User: How can a small helical binder cover a surface where exposed hydrocarbon and aromatic rings lie among charged side chains? The target is 4-carboxymuconolactone decarboxylase from Acetobacteraceae.

Target sequence: MRLPDADPAQSPELAAAYEEFLRTRGIVSNVMKSFAHAPAGLSAIVDLGSYCRYGTDLTEKQKELVILITGRGVAYAWHHHAPLGLKAGLSEAQLQALRDGQVPDGLEEAESALSAYVFAYAALKGVPAAIFARMQAAFSPRQITDVNITAGYYLCLASSIIAMEVQPDAPQVLDAATSFHATAERA

Starting 68-residue minibinder: SIEELEKELKKLRKELIKALVKYLKALDKLAESDDPDDLEEVKESRDELKAAFMKMQQAKKELKKASQ

Predicted complex (target, then binder):
């Protein structure tokens, strides 16, 4: 990581942001540490991430497709999310297709349409009318908006990870972390 | 009084920051070593941080109740 770690002992605002994140997640991930020199910005990123995780009208498989496509070529993103993609029902062959920049075979129409849409979205060169029509046929305006928010959020993270050379979180750290959050406060 | 609760919250916040920094440092050590002693330090500092969260949550509830 190309910036020094921010020190929560030197910033009450950072400590407050870390308090909320630690209480709900049990760790501060390396990508979140990369925003920590701007504590209010970190808080906004965490809130947006919580919406993307818990507030959208997307299935777990749909979320992982968005994350894996927007994070394609970003080792940090795939280190964390390829196993979650498998858990959500993607096959190894489907993960390989995504890694290769292709819409996987064997997806249901909604997930196939979503994958094509997110590839076009992430290219930042416009979304062809035929691709958007498939999205409209498969998803509500609310769901398409949720895809846009989720894709935008994970592109923000991916860009920062690459620019700051953020390293994946160590497996033993991920294993050791536990949530301090009470069930009512997880949302 | 509200003033007394606010002073207690300030004190508890300092204690929380110490526990938070200790926990983050323990995680950094574990990340580099994967040593059983470093894992134990993570568990101990995690428990201390959890206790500090609980004290802060209780004090915040008392202040909110006193403030309506």
């Amino acid at each position: 990581m190309r910036l020094p770690d921010a020190d929560p002992a030197q910033s009450p605002e950072l400590a407050a942001a870390y308090e909320e994140f630690l209480r709900t997640r049990g760790i501060v991930s390396n990508v979140m540490k990369s925003f920590a020199h701007a504590p209010a910005g970190l808080s906004a990123i965490v809130d947006l991430g919580s919406y993307c995780r818990y507030g959208t009208d997307l299935t777990e498989k749909q979320k992982e497709l968005v994350i894996l496509i927007t994070g394609r070529g970003v080792a940090y993103a795939w280190h964390h999310h390829a196993p979650l993609g498998l858990k959500a029902g993607l096959s190894e062959a489907q993960l390989q297709a995504l890694r290769d920049g292709q819409v996987p075979d064997g997806l249901e129409e909604a997930e196939s349409a979503l994958s094509a849409y997110v590839f076009a979205y992430a290219a930042l060169k416009g979304v062809p009318a035929a691709i958007f029509a498939r999205m409209q046929a498969a998803f509500s305006p609310r769901q398409i908006t949720d895809v846009n928010i989720t894709a935008g959020y994970y592109l923000c993270l991916a860009s920062s990870i690459i620019a700051m050379e953020v390293q994946p979180d160590a497996p033993q750290v991920l294993d050791a972390a536990t949530s301090f959050h009470a069930t009512a406060e997880r949302a | 009084s509200i003033e007394e609760l606010e002073k207690e919250l300030k004190k508890l916040r300092k204690e929380l920051i110490k526990a938070l920094v200790k926990y983050l440092k323990a995680l950094d050590k574990l990340a580099e070593s994967d040593d059983p002693d470093d894992l134990e330090e993570v568990k101990e500092s995690r428990d201390e941080l959890k206790a500090a969260f609980m004290k802060m949550q209780q004090a915040k509830k008392e202040l909110k109740k006193a403030s309506q």

Expert: It has to bury the nonpolar patches while leaving polar groups a partner or access to water. The binder's first helix lies along target Pro8, Tyr18 and Leu22 and reaches Gln172; its second meets target Glu19, Arg23 and Phe180. All structures and outcomes here are computed predictions, not assay measurements.

User: With the starting binder as the reference, what happens on changing its leucine 49 to alanine and phenylalanine 53 to tyrosine?

Expert: The mutant ranks far lower and cannot be placed reliably. In the reference, Phe53 rests against target Glu19, Arg23 and Phe180, while Leu49 grazes target Leu22 and Phe180. Burying a hydroxyl or shortening the leucine could each be costly.

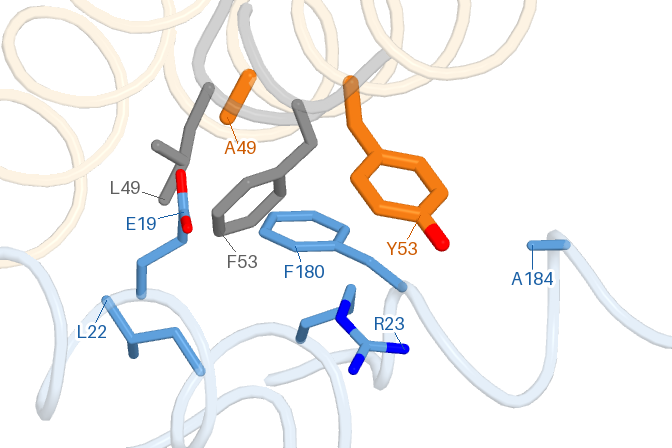
Leucine 49 to alanine and phenylalanine 53 to tyrosine near target Glu19, Leu22, Arg23 and Phe180, with old side chains gray, new ones orange and target residues blue. The close-ups each come from a single predicted structure, whose polar contacts are dashed; the discussion ignores those that don't recur across predictions.

User: What about leucine 20 to asparagine with leucine 24 to methionine?

Expert: The predicted effect is negative, and the binding mode becomes uncertain. Leu20 sits among target Pro8, Tyr18, Glu19 and Leu22, and Leu24 meets target Tyr18 and Val28. An amide probably suits this greasy patch poorly, though either substitution could be responsible.

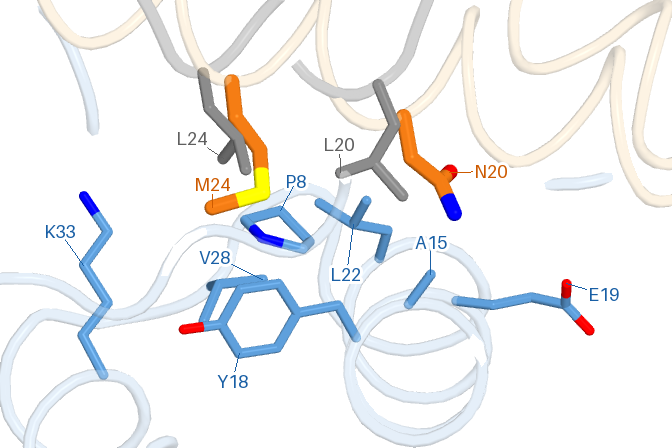
Leucine 20 to asparagine and leucine 24 to methionine near target Tyr18 and Leu22.

User: And leucine 20 to methionine?

Expert: This ranks higher and becomes the reference. Met20 keeps the leucine's partners and adds target Ala15, although binder Val21 loosens from target Ala9. The longer, flexible chain seems to fill the space better.

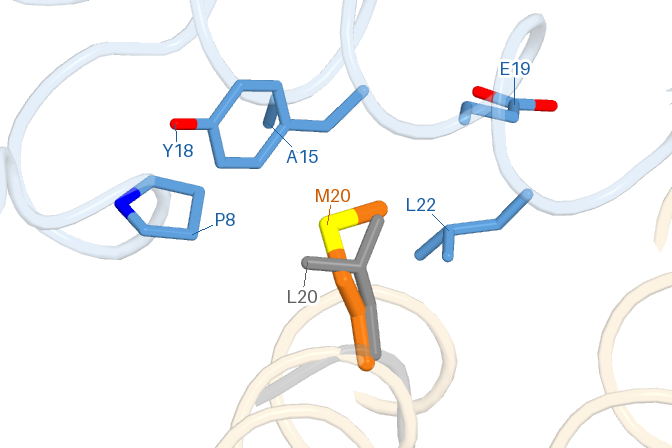
Leucine 20 to methionine among target Pro8, Ala15, Tyr18 and Leu22.

User: How does aspartate 28 to methionine with leucine 39 to isoleucine fare?

Expert: It ranks lower. Met28 removes a repulsion with target Asp5 but gives up the salt bridge to target Lys33, which may matter more. Position 39 also loses its faint contact with target Ala176, and binder Asp34 leaves target Gln172.

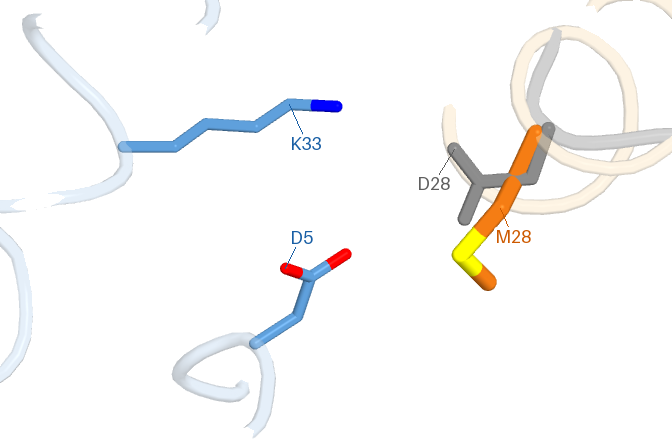
Aspartate 28 to methionine beside target Asp5 and Lys33.

User: What does methionine 20 to phenylalanine do?

Expert: The predicted effect is strongly negative, with no dependable placement. Phenylalanine is nonpolar too, so shape is the likely problem: a rigid ring may not fit where methionine bends between target Pro8, Tyr18 and Leu22.

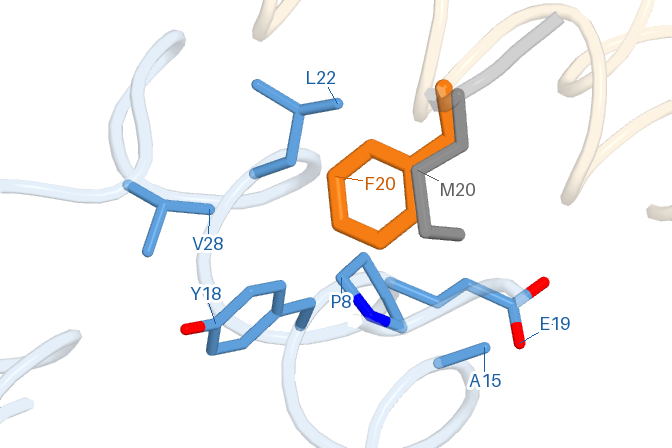
Methionine 20 to phenylalanine among target Pro8, Tyr18 and Leu22.

User: Take leucine 16 to isoleucine, leucine 30 to glutamine, valine 42 to alanine and arginine 46 to histidine.

Expert: Together they rank lower. Ile16 only brushes target Glu19, and Gln30 lacks the leucine's backbone hydrogen bond to target Gln172 and snug contact with target Val173. His46 stays against target Phe180 and Ala42 joins it, apparently without compensating.

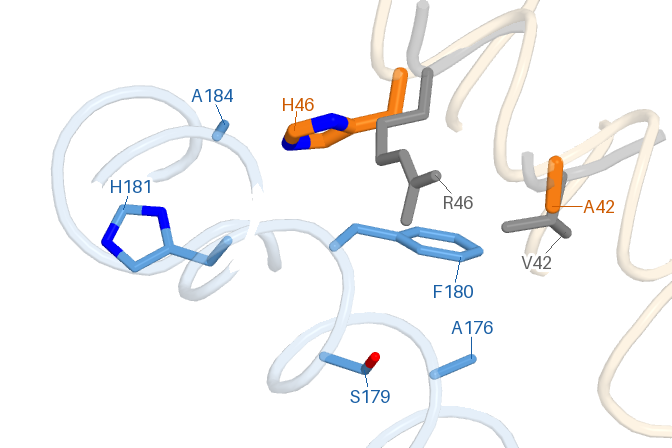
Valine 42 to alanine and arginine 46 to histidine near target Ala176 and Phe180.

User: Consider methionine 20 to glutamate, aspartate 28 to glutamine, aspartate 34 to glutamate and phenylalanine 53 to tyrosine.

Expert: This mutant ranks much lower, its position unresolved. Glu20 would push a charge into the nonpolar patch beside target Glu19, and Gln28 cannot form a salt bridge with target Lys33. No single cause is isolated.

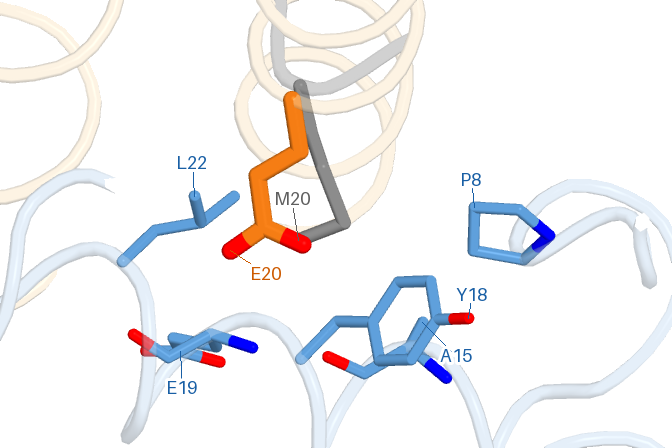
Methionine 20 to glutamate, overlaid on the reference pose, near target Tyr18, Glu19 and Leu22.

User: What of leucine 24 to methionine, alanine 31 to valine, aspartate 34 to leucine and leucine 49 to arginine?

Expert: The predicted effect is sharply negative, leaving no trustworthy complex. In the reference, Leu24 touches target Tyr18, Leu49 touches target Leu22, and both Ala31 and Asp34 meet target Gln172. Valine might crowd that last junction, but the substitutions cannot be separated.

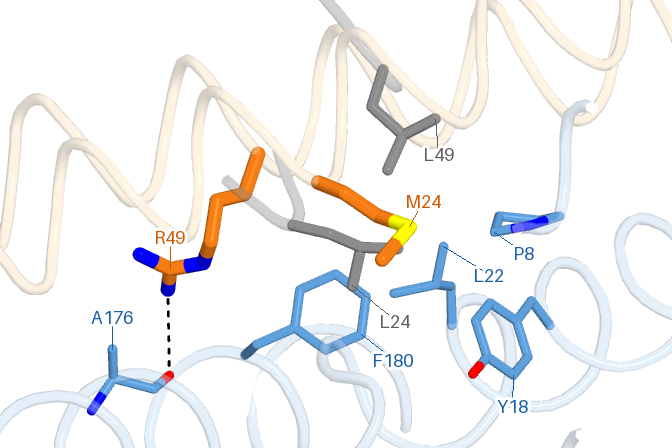
Leucine 24 to methionine and leucine 49 to arginine near target Tyr18, Leu22 and Phe180.

User: And leucine 30 to alanine with alanine 31 to leucine?

Expert: The swap ranks far lower and yields no clear binding mode. Both original residues hydrogen-bond through their backbones to target Gln172, and Leu30 covers target Val173. Moving the bulk along plausibly leaves a gap at one position and crowds the other.

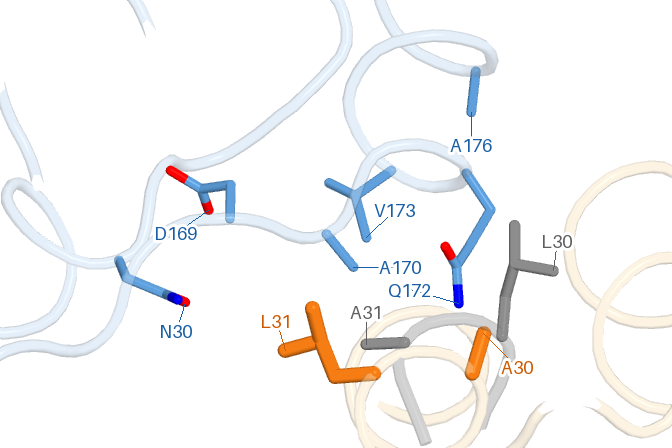
Leucine 30 to alanine and alanine 31 to leucine near target Gln172 and Val173.

User: How about valine 21 to phenylalanine?

Expert: The ranking is essentially unchanged, so the reference stays. The ring settles against target Pro8 and Ala9, which valine only skims, but binder Ile17 leaves target Ala15 and binder Leu24 leaves target Tyr18. Gains and losses seem to cancel.

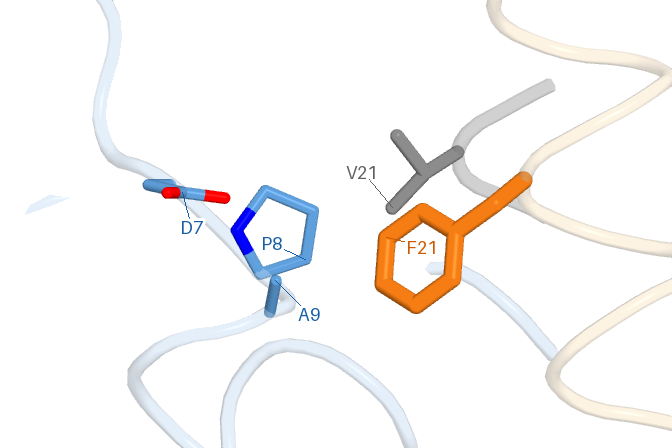
Valine 21 to phenylalanine beside target Asp7, Pro8 and Ala9.

User: Take leucine 27 to glutamine, lysine 43 to phenylalanine, lysine 50 to glutamate and methionine 56 to lysine.

Expert: The predicted effect is positive, making this the new reference. Where leucine makes only light contact, Gln27 hydrogen-bonds to the backbone of target Gly26 and leans on target Val173. Lys56 pairs with target Glu19, which binder Arg13 releases. Phe43 grazes target Ala176, and Glu50 keeps the contact with target Phe180. The new polar pairings may explain the gain, but credit belongs to the set.

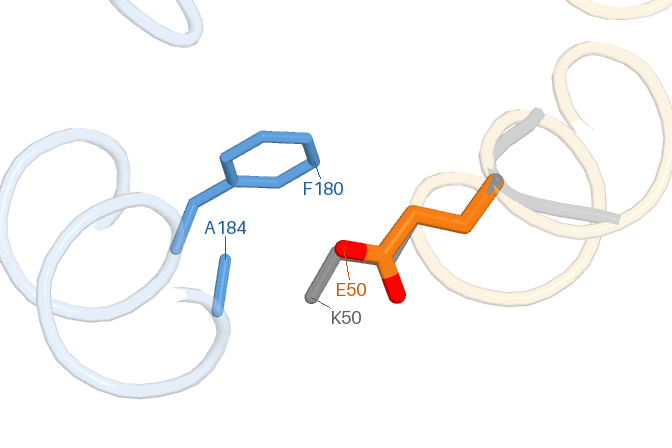
Lysine 50 to glutamate beside target Phe180 and Ala184.

User: What about isoleucine 17 to tryptophan, methionine 20 to tyrosine, arginine 46 to isoleucine and phenylalanine 53 to glutamate?

Expert: This ranks far lower, with no credible pose. Large rings replace residues fitted against target Ala15, Arg46's contact with target Phe180 is put at risk, and Glu53 would bring a negative charge toward target Glu19. Any of these could contribute.

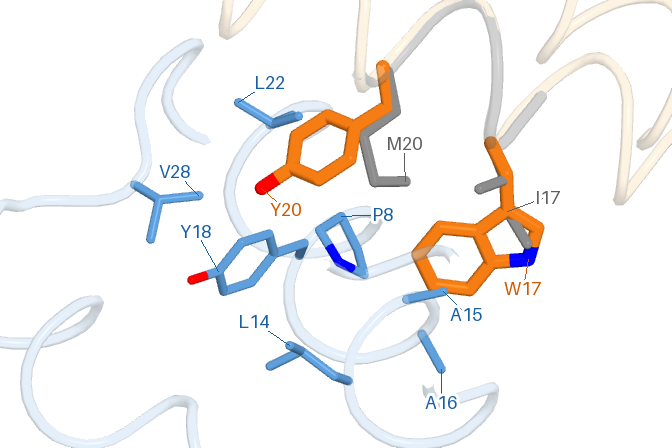
Isoleucine 17 to tryptophan and methionine 20 to tyrosine, overlaid on the reference pose, near target Ala15 and Tyr18.

User: And leucine 16 to lysine, leucine 49 to arginine, glutamate 50 to methionine and lysine 56 to phenylalanine?

Expert: The mutant ranks lower. Arg49 takes over the salt bridge to target Glu19, but Lys16 hardly reaches that residue, and Met50 and Phe56 make no lasting contact. Binder Met20 and Phe53 both leave target Leu22, suggesting a looser central fit.

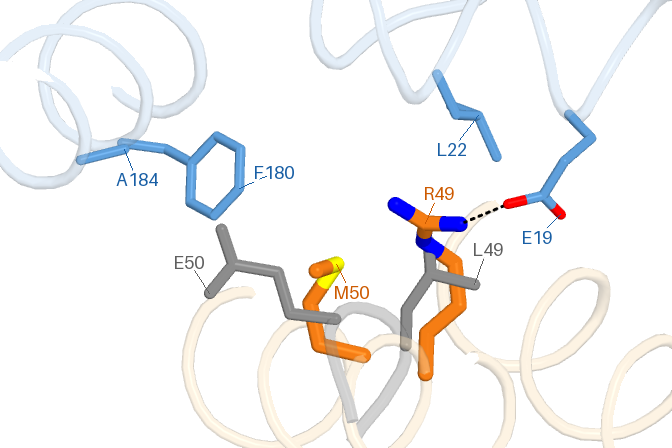
Leucine 49 to arginine and glutamate 50 to methionine near target Glu19, Leu22 and Phe180.

User: What does lysine 56 to histidine do?

Expert: The predicted effect is neutral, and Lys56 stays. Histidine loses the salt bridge to target Glu19, but binder Arg13 regains it, so the two basic residues may be able to substitute for each other.

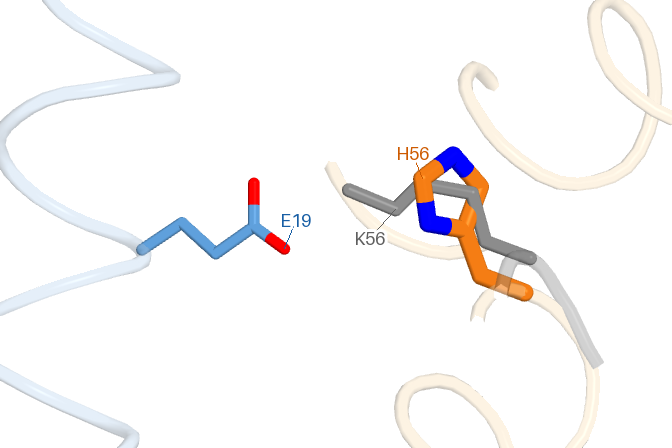
Lysine 56 to histidine beside target Glu19.

User: How does leucine 16 to methionine with glutamine 57 to aspartate fare?

Expert: It ranks higher, and both substitutions enter the reference. Met16 keeps the contact with target Glu19. Asp57 forms a salt bridge with target Arg23 that glutamine lacks, perhaps outweighing its nearness to the acidic Glu19, although methionine could contribute too.

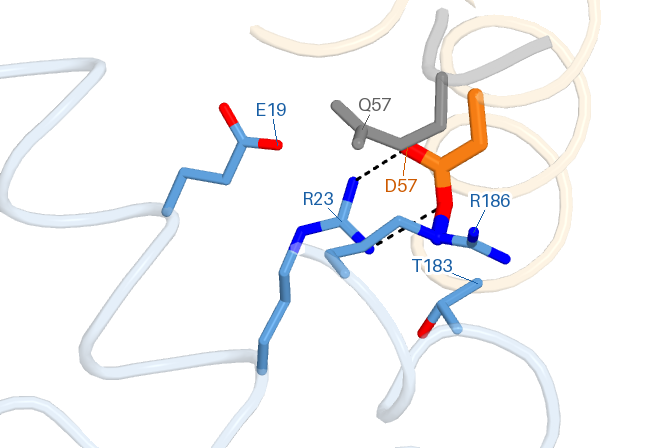
Glutamine 57 to aspartate near target Glu19 and Arg23.

User: Consider leucine 30 to serine, alanine 31 to phenylalanine, arginine 46 to tryptophan and aspartate 57 to threonine.

Expert: The predicted effect is heavily negative, and the binder's placement is doubtful. The set alters both helix residues hydrogen-bonded to target Gln172, adds bulk beside target Phe180 and removes the charge paired with target Arg23. Their shares are unknown.

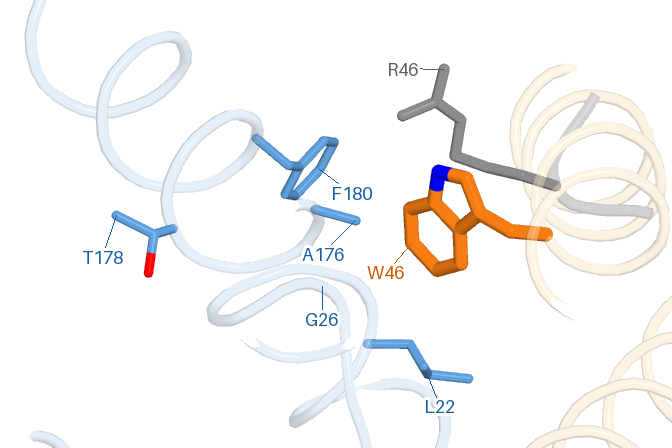
Arginine 46 to tryptophan near target Ala176, Thr178 and Phe180.

User: And leucine 49 to lysine?

Expert: It ranks about level, so Leu49 remains. Lysine lies against target Leu22, which leucine only skims in this reference. Its hydrocarbon stem can presumably stand in while the charge stays in water.

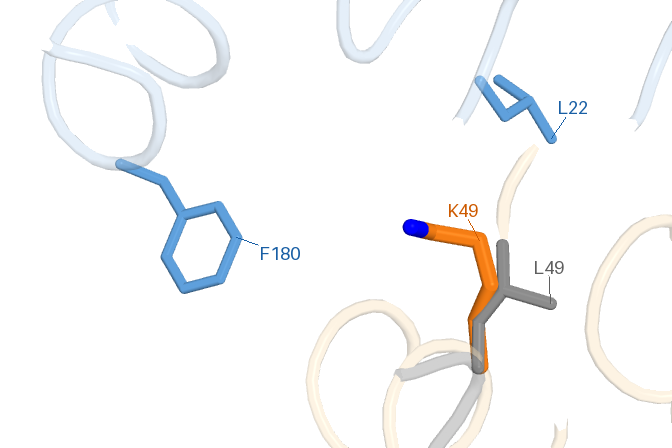
Leucine 49 to lysine near target Leu22 and Phe180.

User: What about alanine 31 to isoleucine?

Expert: This ranks much lower. Ile31 only brushes target Asn30, Pro168 and Ala170. The backbone hydrogen bonds from binder positions 30 and 31 to target Gln172 disappear, as does Gln27's bond to target Gly26. The branched side chain probably props the helix away, consistent with the earlier mutants that enlarge this position.

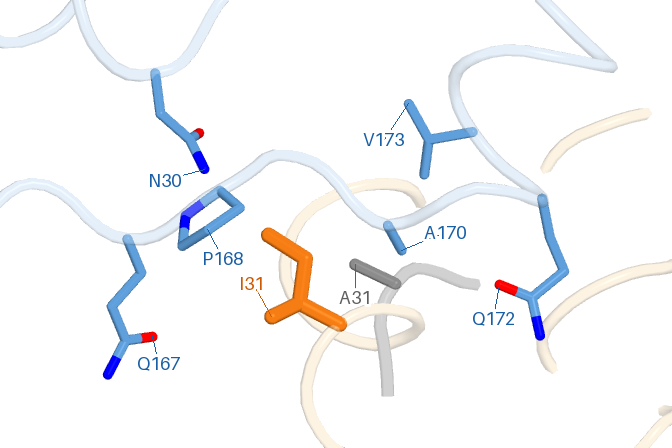
Alanine 31 to isoleucine near target Asn30, Pro168, Ala170 and Gln172.

User: Which design is best overall, and what does this target want?

Expert: The best carries Met16, Met20, Gln27, Phe43, Glu50, Lys56 and Asp57. It ranks far higher than the start, with a confidently predicted interface.

Its sequence: SIEELEKELKKLRKEMIKAMVKYLKAQDKLAESDDPDDLEEVFESRDELEAAFMKKDQAKKELKKASQ

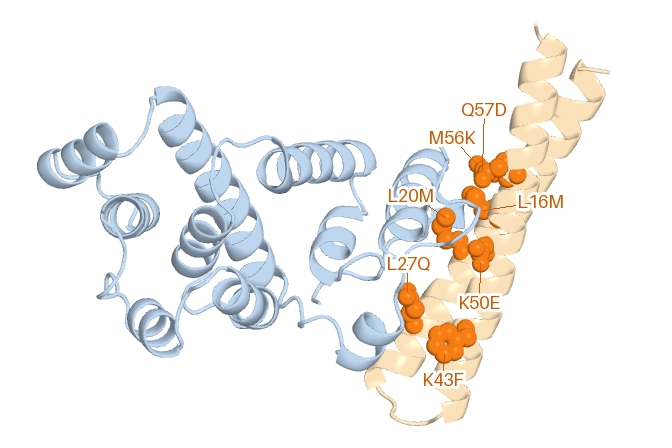
The final complex, with the target pale blue, the binder pale orange and substituted side chains as orange spheres.

The predictions favor a flexible nonpolar side chain at binder position 20, best methionine, against target Pro8, Ala15, Tyr18 and Leu22. They also favor a small residue at 31, where alanine lets the backbone reach target Gln172. These positions have the clearest evidence.

Combined substitutions suggest keeping binder Leu30 on target Val173, Phe53 across target Glu19, Arg23 and Phe180, and Gln27 bonded to target Gly26. Around these, the predictions favor complementary charges: binder Asp28 for target Lys33, Asp57 for target Arg23, and a basic residue at 13 or 56 for target Glu19. Binder positions 21 and 49 allow some variation. The things to avoid are rings and probably polar groups at 20, bulk at 31, and new contacts that displace the central ones.